The target is the core-binding (CB) domain-containing protein from Lederbergia citrea, and the sequence shown may be one domain of it.

Target sequence: MGALKEQSRYDLLLAQFQYSDLYLNEKTKRSLERIRTFLYEETDVHYLVFIRQETLIQYLQYHRSKKFNRISFIQAINDIKIFLFFLKSKKEITSIPKIDLSLQNLNLWINL

Starting binder, a minibinder and the first template: HMSIAELKAEIESTIKELRAKHGYFEGKKAKIRAAAGNSSAGQEAVARVEAPQREVEEPYTLRILELDEQIREQQ

This is the structural model for those sequences.
Amino acid sequence: MGALKEQSRYDLLLAQFQYSDLYLNEKTKRSLERIRTFLYEETDVHYLVFIRQETLIQYLQYHRSKKFNRISFIQAINDIKIFLFFLKSKKEITSIPKIDLSLQNLNLWINL
Amino acid sequence: HMSIAELKAEIESTIKELRAKHGYFEGKKAKIRAAAGNSSAGQEAVARVEAPQREVEEPYTLRILELDEQIREQQ
Repeated sequence: MGALKEQSRYDLLLAQFQYSDLYLNEKTKRSLERIRTFLYEETDVHYLVFIRQETLIQYLQYHRSKKFNRISFIQAINDIKIFLFFLKSKKEITSIPKIDLSLQNLNLWINL
Repeated sequence: HMSIAELKAEIESTIKELRAKHGYFEGKKAKIRAAAGNSSAGQEAVARVEAPQREVEEPYTLRILELDEQIREQQ
């Protein structure tokens, strides 16, 4: 029951990333793959329409805390920017979360 | 190869520049609000300042975060 449900979530996430063939370069594909893997392995997300700012913050925290296969914090921010651009290409997604890199939120990003 | 002390000094310098840029844009928005209040036109004019404000501020924030990451890696 749990294993079957988890395989279905894997397939649902994979399908939602399959139409990323908007002639994307390899760096973009790698960024999207890192986020897909995170969503599957570290969250309970089934549908991209439900992704919130909290999910994006969790991605940043996840990579800051990793001991193996770490990416830089700047690369993780770039992954998110690529992912948000990708979400804009999906017509079923009407509300896209934001990452505000202004002075007002600087302490948030430093303290993650 | 910057030392932790040099990295901290560069962060402080970068924050100073970011504060100056931020103050400039907040000043522009404050003038619009004083002239137009909470009118629809005023809110639209403030929003038109906020897009270039994000573009100008973001590189400074990213630089600060990059320098902070280098400090963390040395510690």

Every structure and every binding outcome below is computed, by a model that scores predicted interfaces, and none has been measured.

The first variant carries p.Leu65Phe, on the binder's helix 2, and it ranks far worse than the template in the prediction. In the template, Leu65 lies against the target's Phe73, Trp109 and Ile110, an oily and partly aromatic patch. With phenylalanine there, the model no longer settles on a trustworthy placement, so no new contacts can be read. Phenylalanine is just as water-shy as leucine, so the likelier problem is its larger, flat ring. The template keeps Leu65.

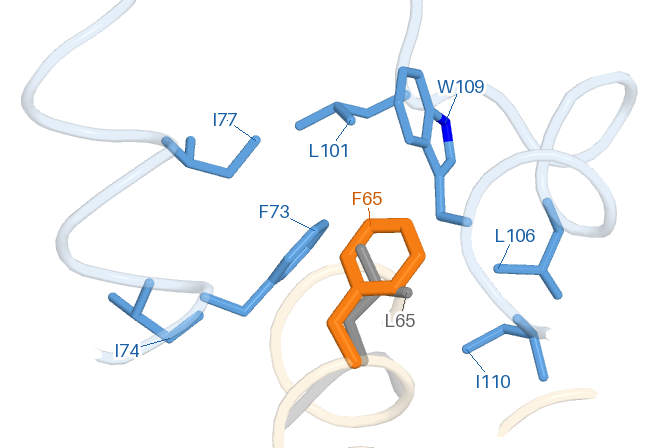
Close-up of p.Leu65Phe, with the old side chain gray, the new one orange and the target's residues, among them Phe73, Trp109 and Ile110, blue. Here and below, any dashes link polar atoms that lie close in one sampled model; the text counts only contacts that most of the models share.

Next comes p.Glu66Ser, one position along the same helix, and the prediction puts it level with the template. Glu66 rests on the target's Ile74, and the much smaller Ser66 still does. Glutamate's negative charge has no partner among the predicted contacts, which may be why losing it costs so little. With no gain to carry forward, the template keeps Glu66.

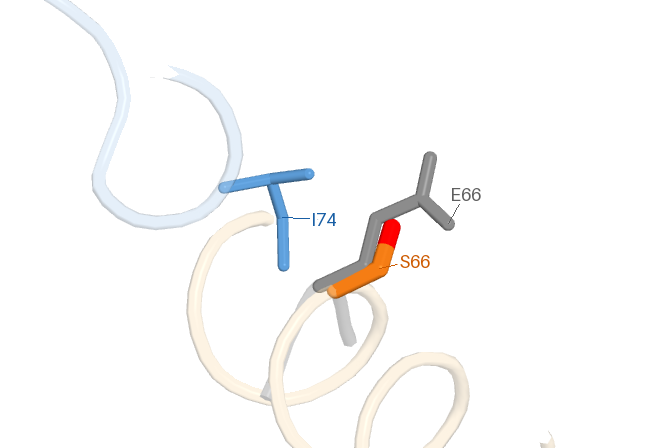
Close-up of p.Glu66Ser beside the target's Ile74.

Two substitutions arrive together in the next variant, p.Glu58Gln and p.Ile64Tyr, both on helix 2, and it scores far below the template in the prediction. Glu58 forms a salt bridge with the target's Lys81 and lies against its Leu101, while Ile64 covers the target's Leu106. The variant has no reliable pose, so its contacts are unknown. Glutamine is neutral and cannot replace the salt bridge, and tyrosine is bulkier and more polar than isoleucine. Either change could be to blame, and this variant cannot separate them. The template is unchanged.

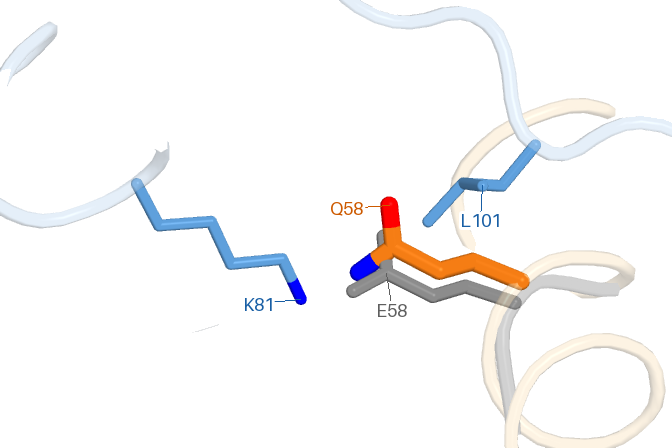
Close-up of p.Glu58Gln, with the target's Lys81 and Leu101.

The variant with p.Ile15Leu on helix 1 and p.Glu73Asp near the end of helix 2 comes out ahead of the template in the prediction. Ile15 only grazes the target's Leu106, and Leu15 grazes both Leu103 and Leu106. Glu73 has no lasting contact with the target, whereas Asp73 forms a salt bridge with the target's Arg70. That attraction between opposite charges is a plausible source of the gain, but the two substitutions are never tested apart. Both pass into the template.

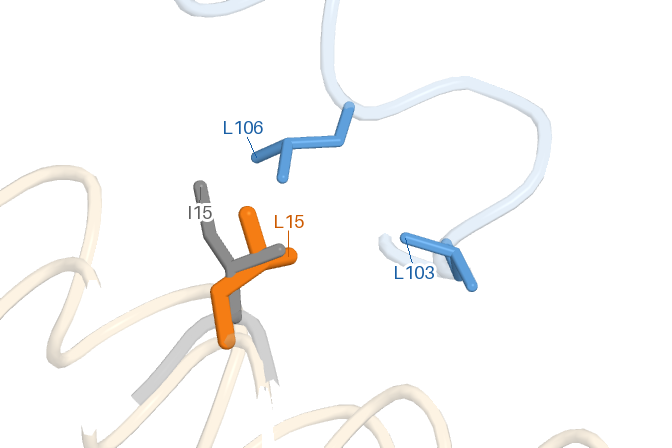
Close-up of p.Ile15Leu, with the target's Leu103 and Leu106.

A single substitution follows, p.Leu18Ala on helix 1, and it ranks far better than the template in the prediction. Leu18 sits against the target's Leu103, and the smaller Ala18 keeps that contact. Around it, the binder's Glu57 now also packs against the target's Leu103, while the binder's Leu62 gives up its contact with the target's Leu101. One reading is that leucine is slightly too large here and that alanine eases the crowding, although the contacts alone do not account for so large a change. Ala18 joins the template.

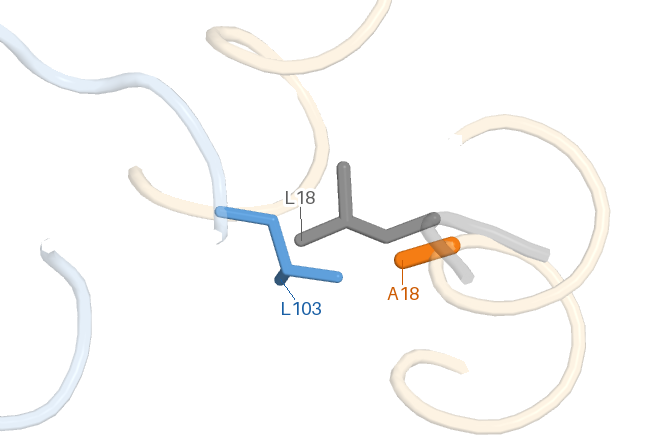
Close-up of p.Leu18Ala against the target's Leu103.

Four substitutions on helix 2 are then made at once: p.Gln43Arg, p.Arg54Leu, p.Thr61Val and p.Ile64Val. Together they rank better than the template in the prediction. Position 43 has no steady contact with the target before or after. Arg54 only brushes the target's Asp100 and Ser102, while Leu54 packs against Ser102. Thr61 hydrogen-bonds to the backbone of the target's Leu101 and also packs on that residue; Val61 loses the bond but covers both Leu101 and Leu103. Val64 stays on Leu106, as Ile64 did. Glu57 loses its packing on Leu103, though not its hydrogen bond to that residue's backbone. The added greasy contact may outweigh the lost hydrogen bond, but the gain belongs to the group. All four enter the template.

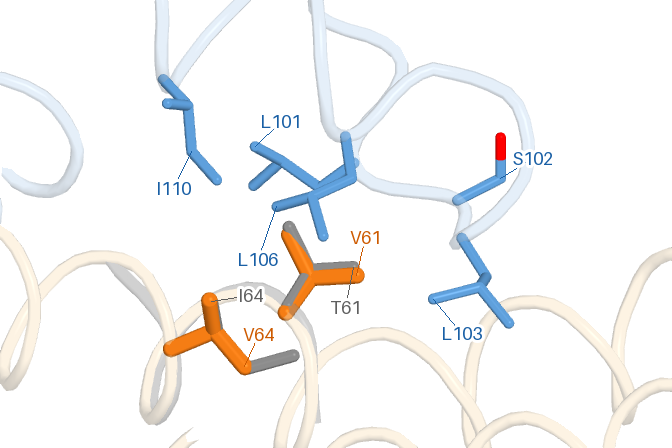
Close-up of p.Thr61Val and p.Ile64Val, with the target's Leu101, Leu103 and Leu106 among the residues drawn.

With p.Leu62Phe and p.Asp68Ile, again on helix 2, the variant falls far behind the template in the prediction. Phe62 touches the target's Ile74 and Ile77, just as Leu62 does. Asp68 lies at the margin of the target's Arg64 and Ile110, and Ile68 packs more firmly on Ile110. Read literally, these contacts are no poorer than before, so they do not explain the drop, and the pair leaves open which substitution causes it. The template retains Leu62 and Asp68.

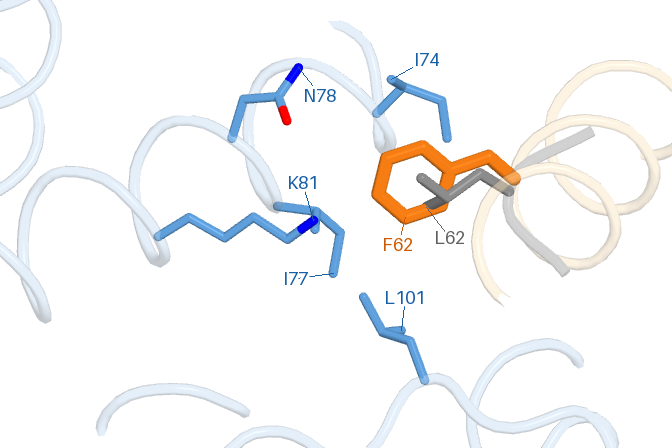
Close-up of p.Leu62Phe, with the target's Ile74 and Ile77 among the residues drawn.

The substitution p.Glu57Arg, tested alone on helix 2, scores far below the template in the prediction. Glu57 hydrogen-bonds to the backbone of the target's Leu103. Arg57 loses that bond and packs on the target's Ser102 instead, where Val61 also gains a contact. Meanwhile His22 lets go of Leu103, and Leu54 lets go of Ser102. The lost hydrogen bond probably matters, and the disturbance reaches neighboring residues too. Glu57 stays in the template.

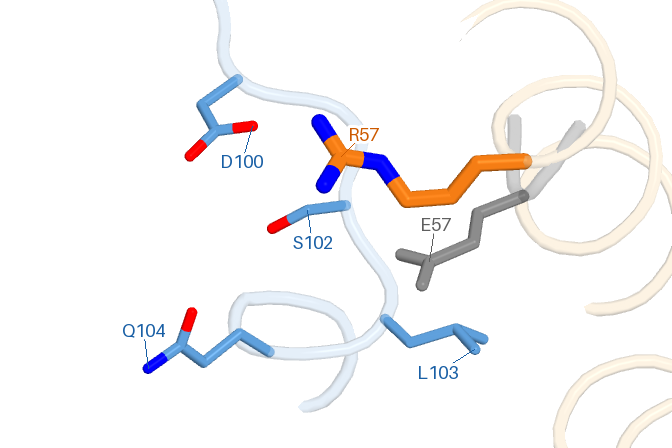
Close-up of p.Glu57Arg, with the target's Ser102 and Leu103 among the residues drawn.

At position 73, p.Asp73Trp ranks about even with the template in the prediction. Asp73 has its salt bridge with the target's Arg70; Trp73 gives that up and packs on the target's Ser72. The new packing may roughly repay the lost charge pairing, which suggests that this position accepts more than one kind of contact. The template goes on with Asp73.

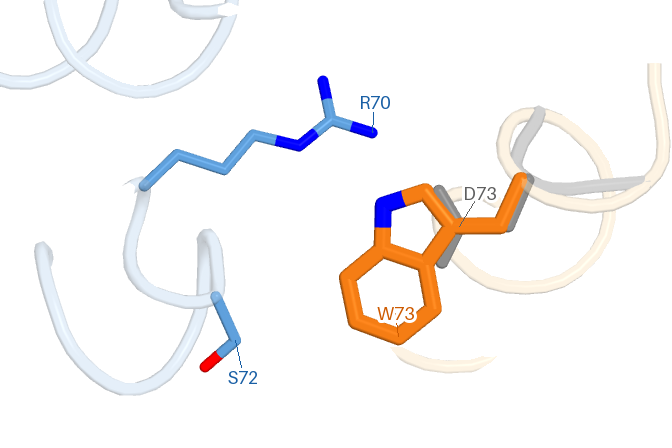
Close-up of p.Asp73Trp, with the target's Arg70 and Ser72.

Position 62 returns on its own as p.Leu62Ala, and this variant ranks worse than the template in the prediction, a plain loss rather than a large one. Leu62 packs on the target's Ile74 and Ile77. Ala62 only just reaches Ile74 and no longer touches Ile77. Alanine is probably too small to cover this oily pair. Leu62 remains in the template.

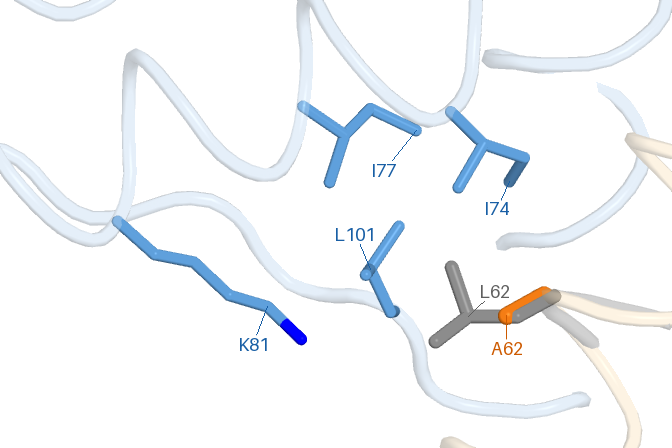
Close-up of p.Leu62Ala, with the target's Ile74 and Ile77 among the residues drawn.

A variant combining p.Leu15Tyr on helix 1 with p.Leu65Gln on helix 2 comes out far behind the template in the prediction. Leu15 makes only slight contact with the target's Leu103 and Leu106, but Leu65 now covers four target residues: Phe73, Leu106, Trp109 and Ile110. The model finds no dependable arrangement for the variant. Glutamine's polar end suits such a greasy surface poorly, so it is the natural suspect, though tyrosine's share cannot be ruled out. Neither change is kept.

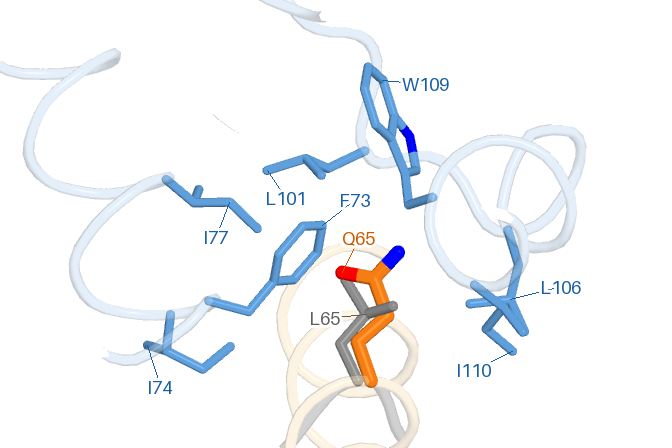
Close-up of p.Leu65Gln, with the variant laid onto the earlier design's pose and the target's Phe73, Leu106, Trp109 and Ile110 among the residues drawn.

Neighboring residues change together in p.Glu57Val and p.Glu58Tyr, and the variant ranks far worse than the template in the prediction. Val57 loses the hydrogen bond to the backbone of the target's Leu103 and merely skims that residue. Tyr58 still packs on the target's Lys81 and Leu101, but without the salt bridge to Lys81. Leu54 also loses Ser102. Neither new side chain carries the negative charge it replaces, which probably hurts, in proportions this pair cannot reveal. Both glutamates stay.

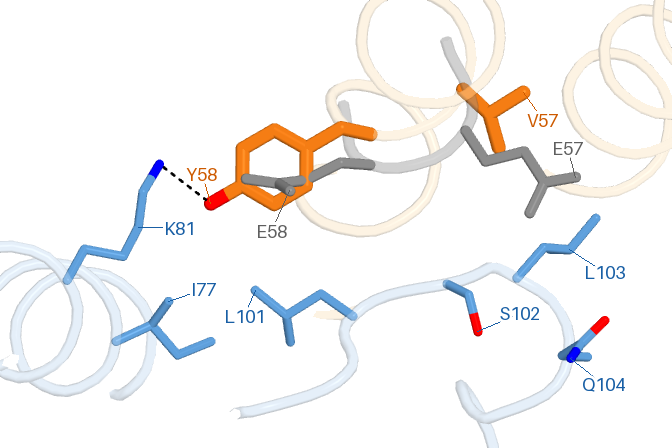
Close-up of p.Glu57Val and p.Glu58Tyr, with the target's Lys81, Leu101 and Leu103 among the residues drawn.

The next variant combines p.Leu7Lys, p.Lys8Arg and p.Ala36Leu on helix 1 with p.Gln74Leu on helix 2, and the prediction sees no real difference from the template. None of the four positions has a steady contact with the target, before or after. The one recorded shift is that Arg72 stops packing on the target's Arg64. Side chains away from the interface would be expected to matter little. The template is unchanged.

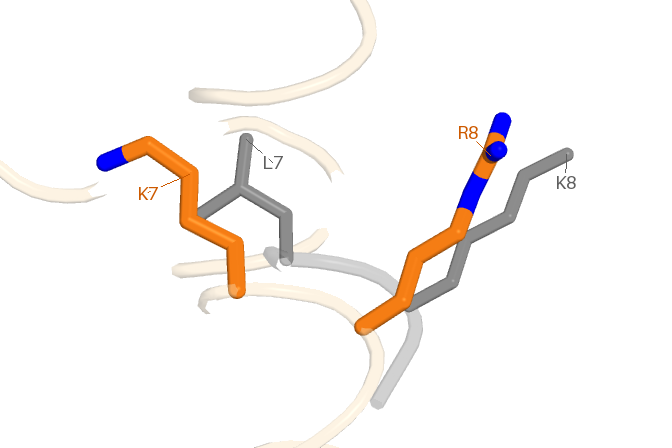
Close-up of p.Leu7Lys and p.Lys8Arg, where no target residue is near enough to be drawn.

Tested singly, p.Val61Gln on helix 2 scores far below the template in the prediction. Val61 packs on the target's Leu101 and Leu103, and with Gln61 the model offers no credible pose. Glutamine is longer and polar, a likely mismatch for two leucines. Val61 is retained.

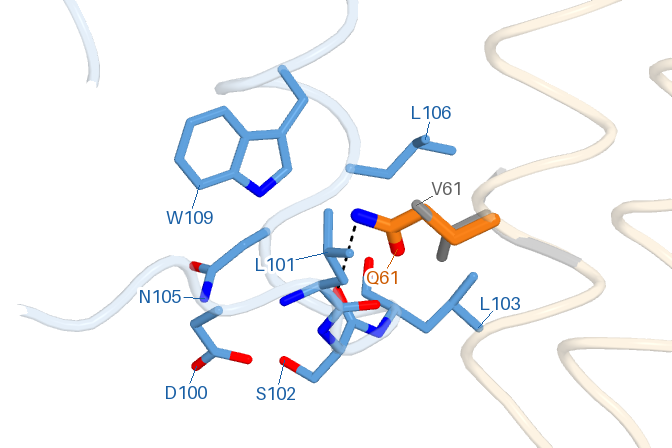
Close-up of p.Val61Gln, with the target's Leu101 and Leu103 among the residues drawn.

Another group of four, p.Ala20Ile and p.Ala36Leu on helix 1 with p.Val64Ile and p.Glu66Ser on helix 2, ties with the template in the prediction. Positions 20 and 36 stay clear of the target throughout. Ile64 holds the target's Leu106 as Val64 does, and Ser66 holds Ile74 as Glu66 does. With the contacts preserved, a tie is unsurprising. None of the four is carried forward.

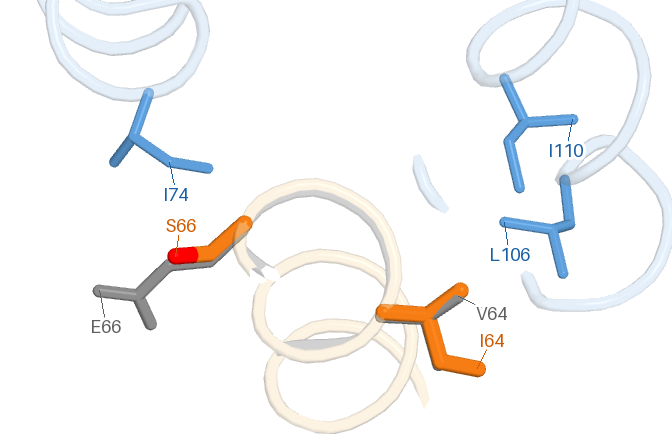
Close-up of p.Val64Ile and p.Glu66Ser, with the target's Ile74, Leu106 and Ile110.

Position 65 is changed again, this time alone, by p.Leu65Pro, and the variant ranks far worse than the template in the prediction. Pro65 keeps the target's Phe73 and Trp109 but loses Leu106 and Ile110. Leu62 picks up Phe73 and Leu101, and Val64 picks up Ile110. Farther along, Glu69 no longer packs on Ser72 and Phe73, and Arg72 loses its hydrogen bond to the backbone of Ile110. Proline fits poorly within a helix, which may explain why the effects spread. Leu65 stays.

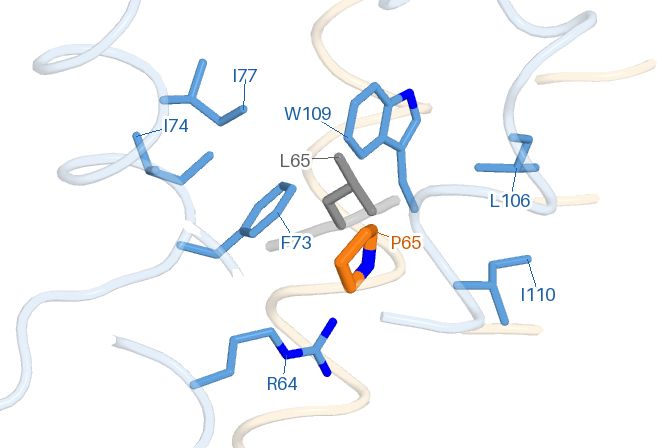
Close-up of p.Leu65Pro, with the target's Phe73, Leu106, Trp109 and Ile110 among the residues drawn.

The variant with p.Leu54Thr and p.Glu69Arg, both on helix 2, lands far below the template in the prediction. Thr54 only skirts the target's Ser102, which Leu54 packs against. Glu69 has a salt bridge with the target's Arg70, packs on Ser72 and Phe73, and hydrogen-bonds to the backbone of Phe73. Arg69 loses all of these and places a positive charge near Arg70, while Arg72 loses its packing on Arg64. Repulsion at position 69 is a reasonable suspect, but the substitutions are not separated. Neither is adopted.

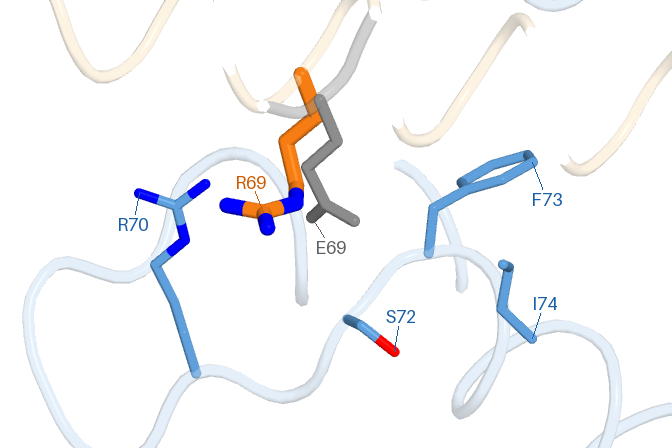
Close-up of p.Glu69Arg, with the target's Arg70, Ser72 and Phe73 among the residues drawn.

The overall best is therefore the template carrying p.Ile15Leu, p.Leu18Ala, p.Gln43Arg, p.Arg54Leu, p.Thr61Val, p.Ile64Val and p.Glu73Asp. It ranks far better than the starting binder in the prediction, with a confident predicted interface.

Final binder: HMSIAELKAEIESTLKEARAKHGYFEGKKAKIRAAAGNSSAGREAVARVEAPQLEVEEPYVLRVLELDEQIRDQQ

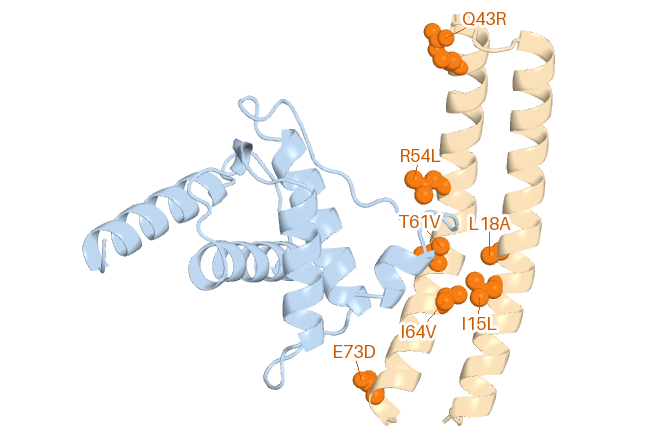
The whole final complex, with the target pale blue, the binder pale orange and the side chains that differ from the starting binder shown as orange spheres.

What the predictions favor for this target is a greasy stripe along the binder's helix 2, flanked by well-placed negative charges. Position 65 is the firmest anchor: leucine suits the target's Phe73, Leu106, Trp109 and Ile110, while phenylalanine and proline each fail badly alone, and glutamine does so in company. Position 62 also favors leucine over the target's Ile74 and Ile77, since alanine is too small and phenylalanine fares badly in a pair. Position 61 wants a compact, oily side chain such as valine against Leu101 and Leu103, not glutamine. At 64, valine and isoleucine both serve against Leu106.

Glutamate at 57 is favored for its hydrogen bond to the backbone of Leu103, and arginine there is best avoided. Glutamates at 58 and 69 suit the target's positive Lys81 and Arg70, though the evidence comes only from paired substitutions. On helix 1, a small alanine at 18 is strongly favored beside Leu103. Positions 66 and 73 are more forgiving, and those away from the target, such as 7, 8, 20, 36 and 74, show no predicted benefit from the changes tried.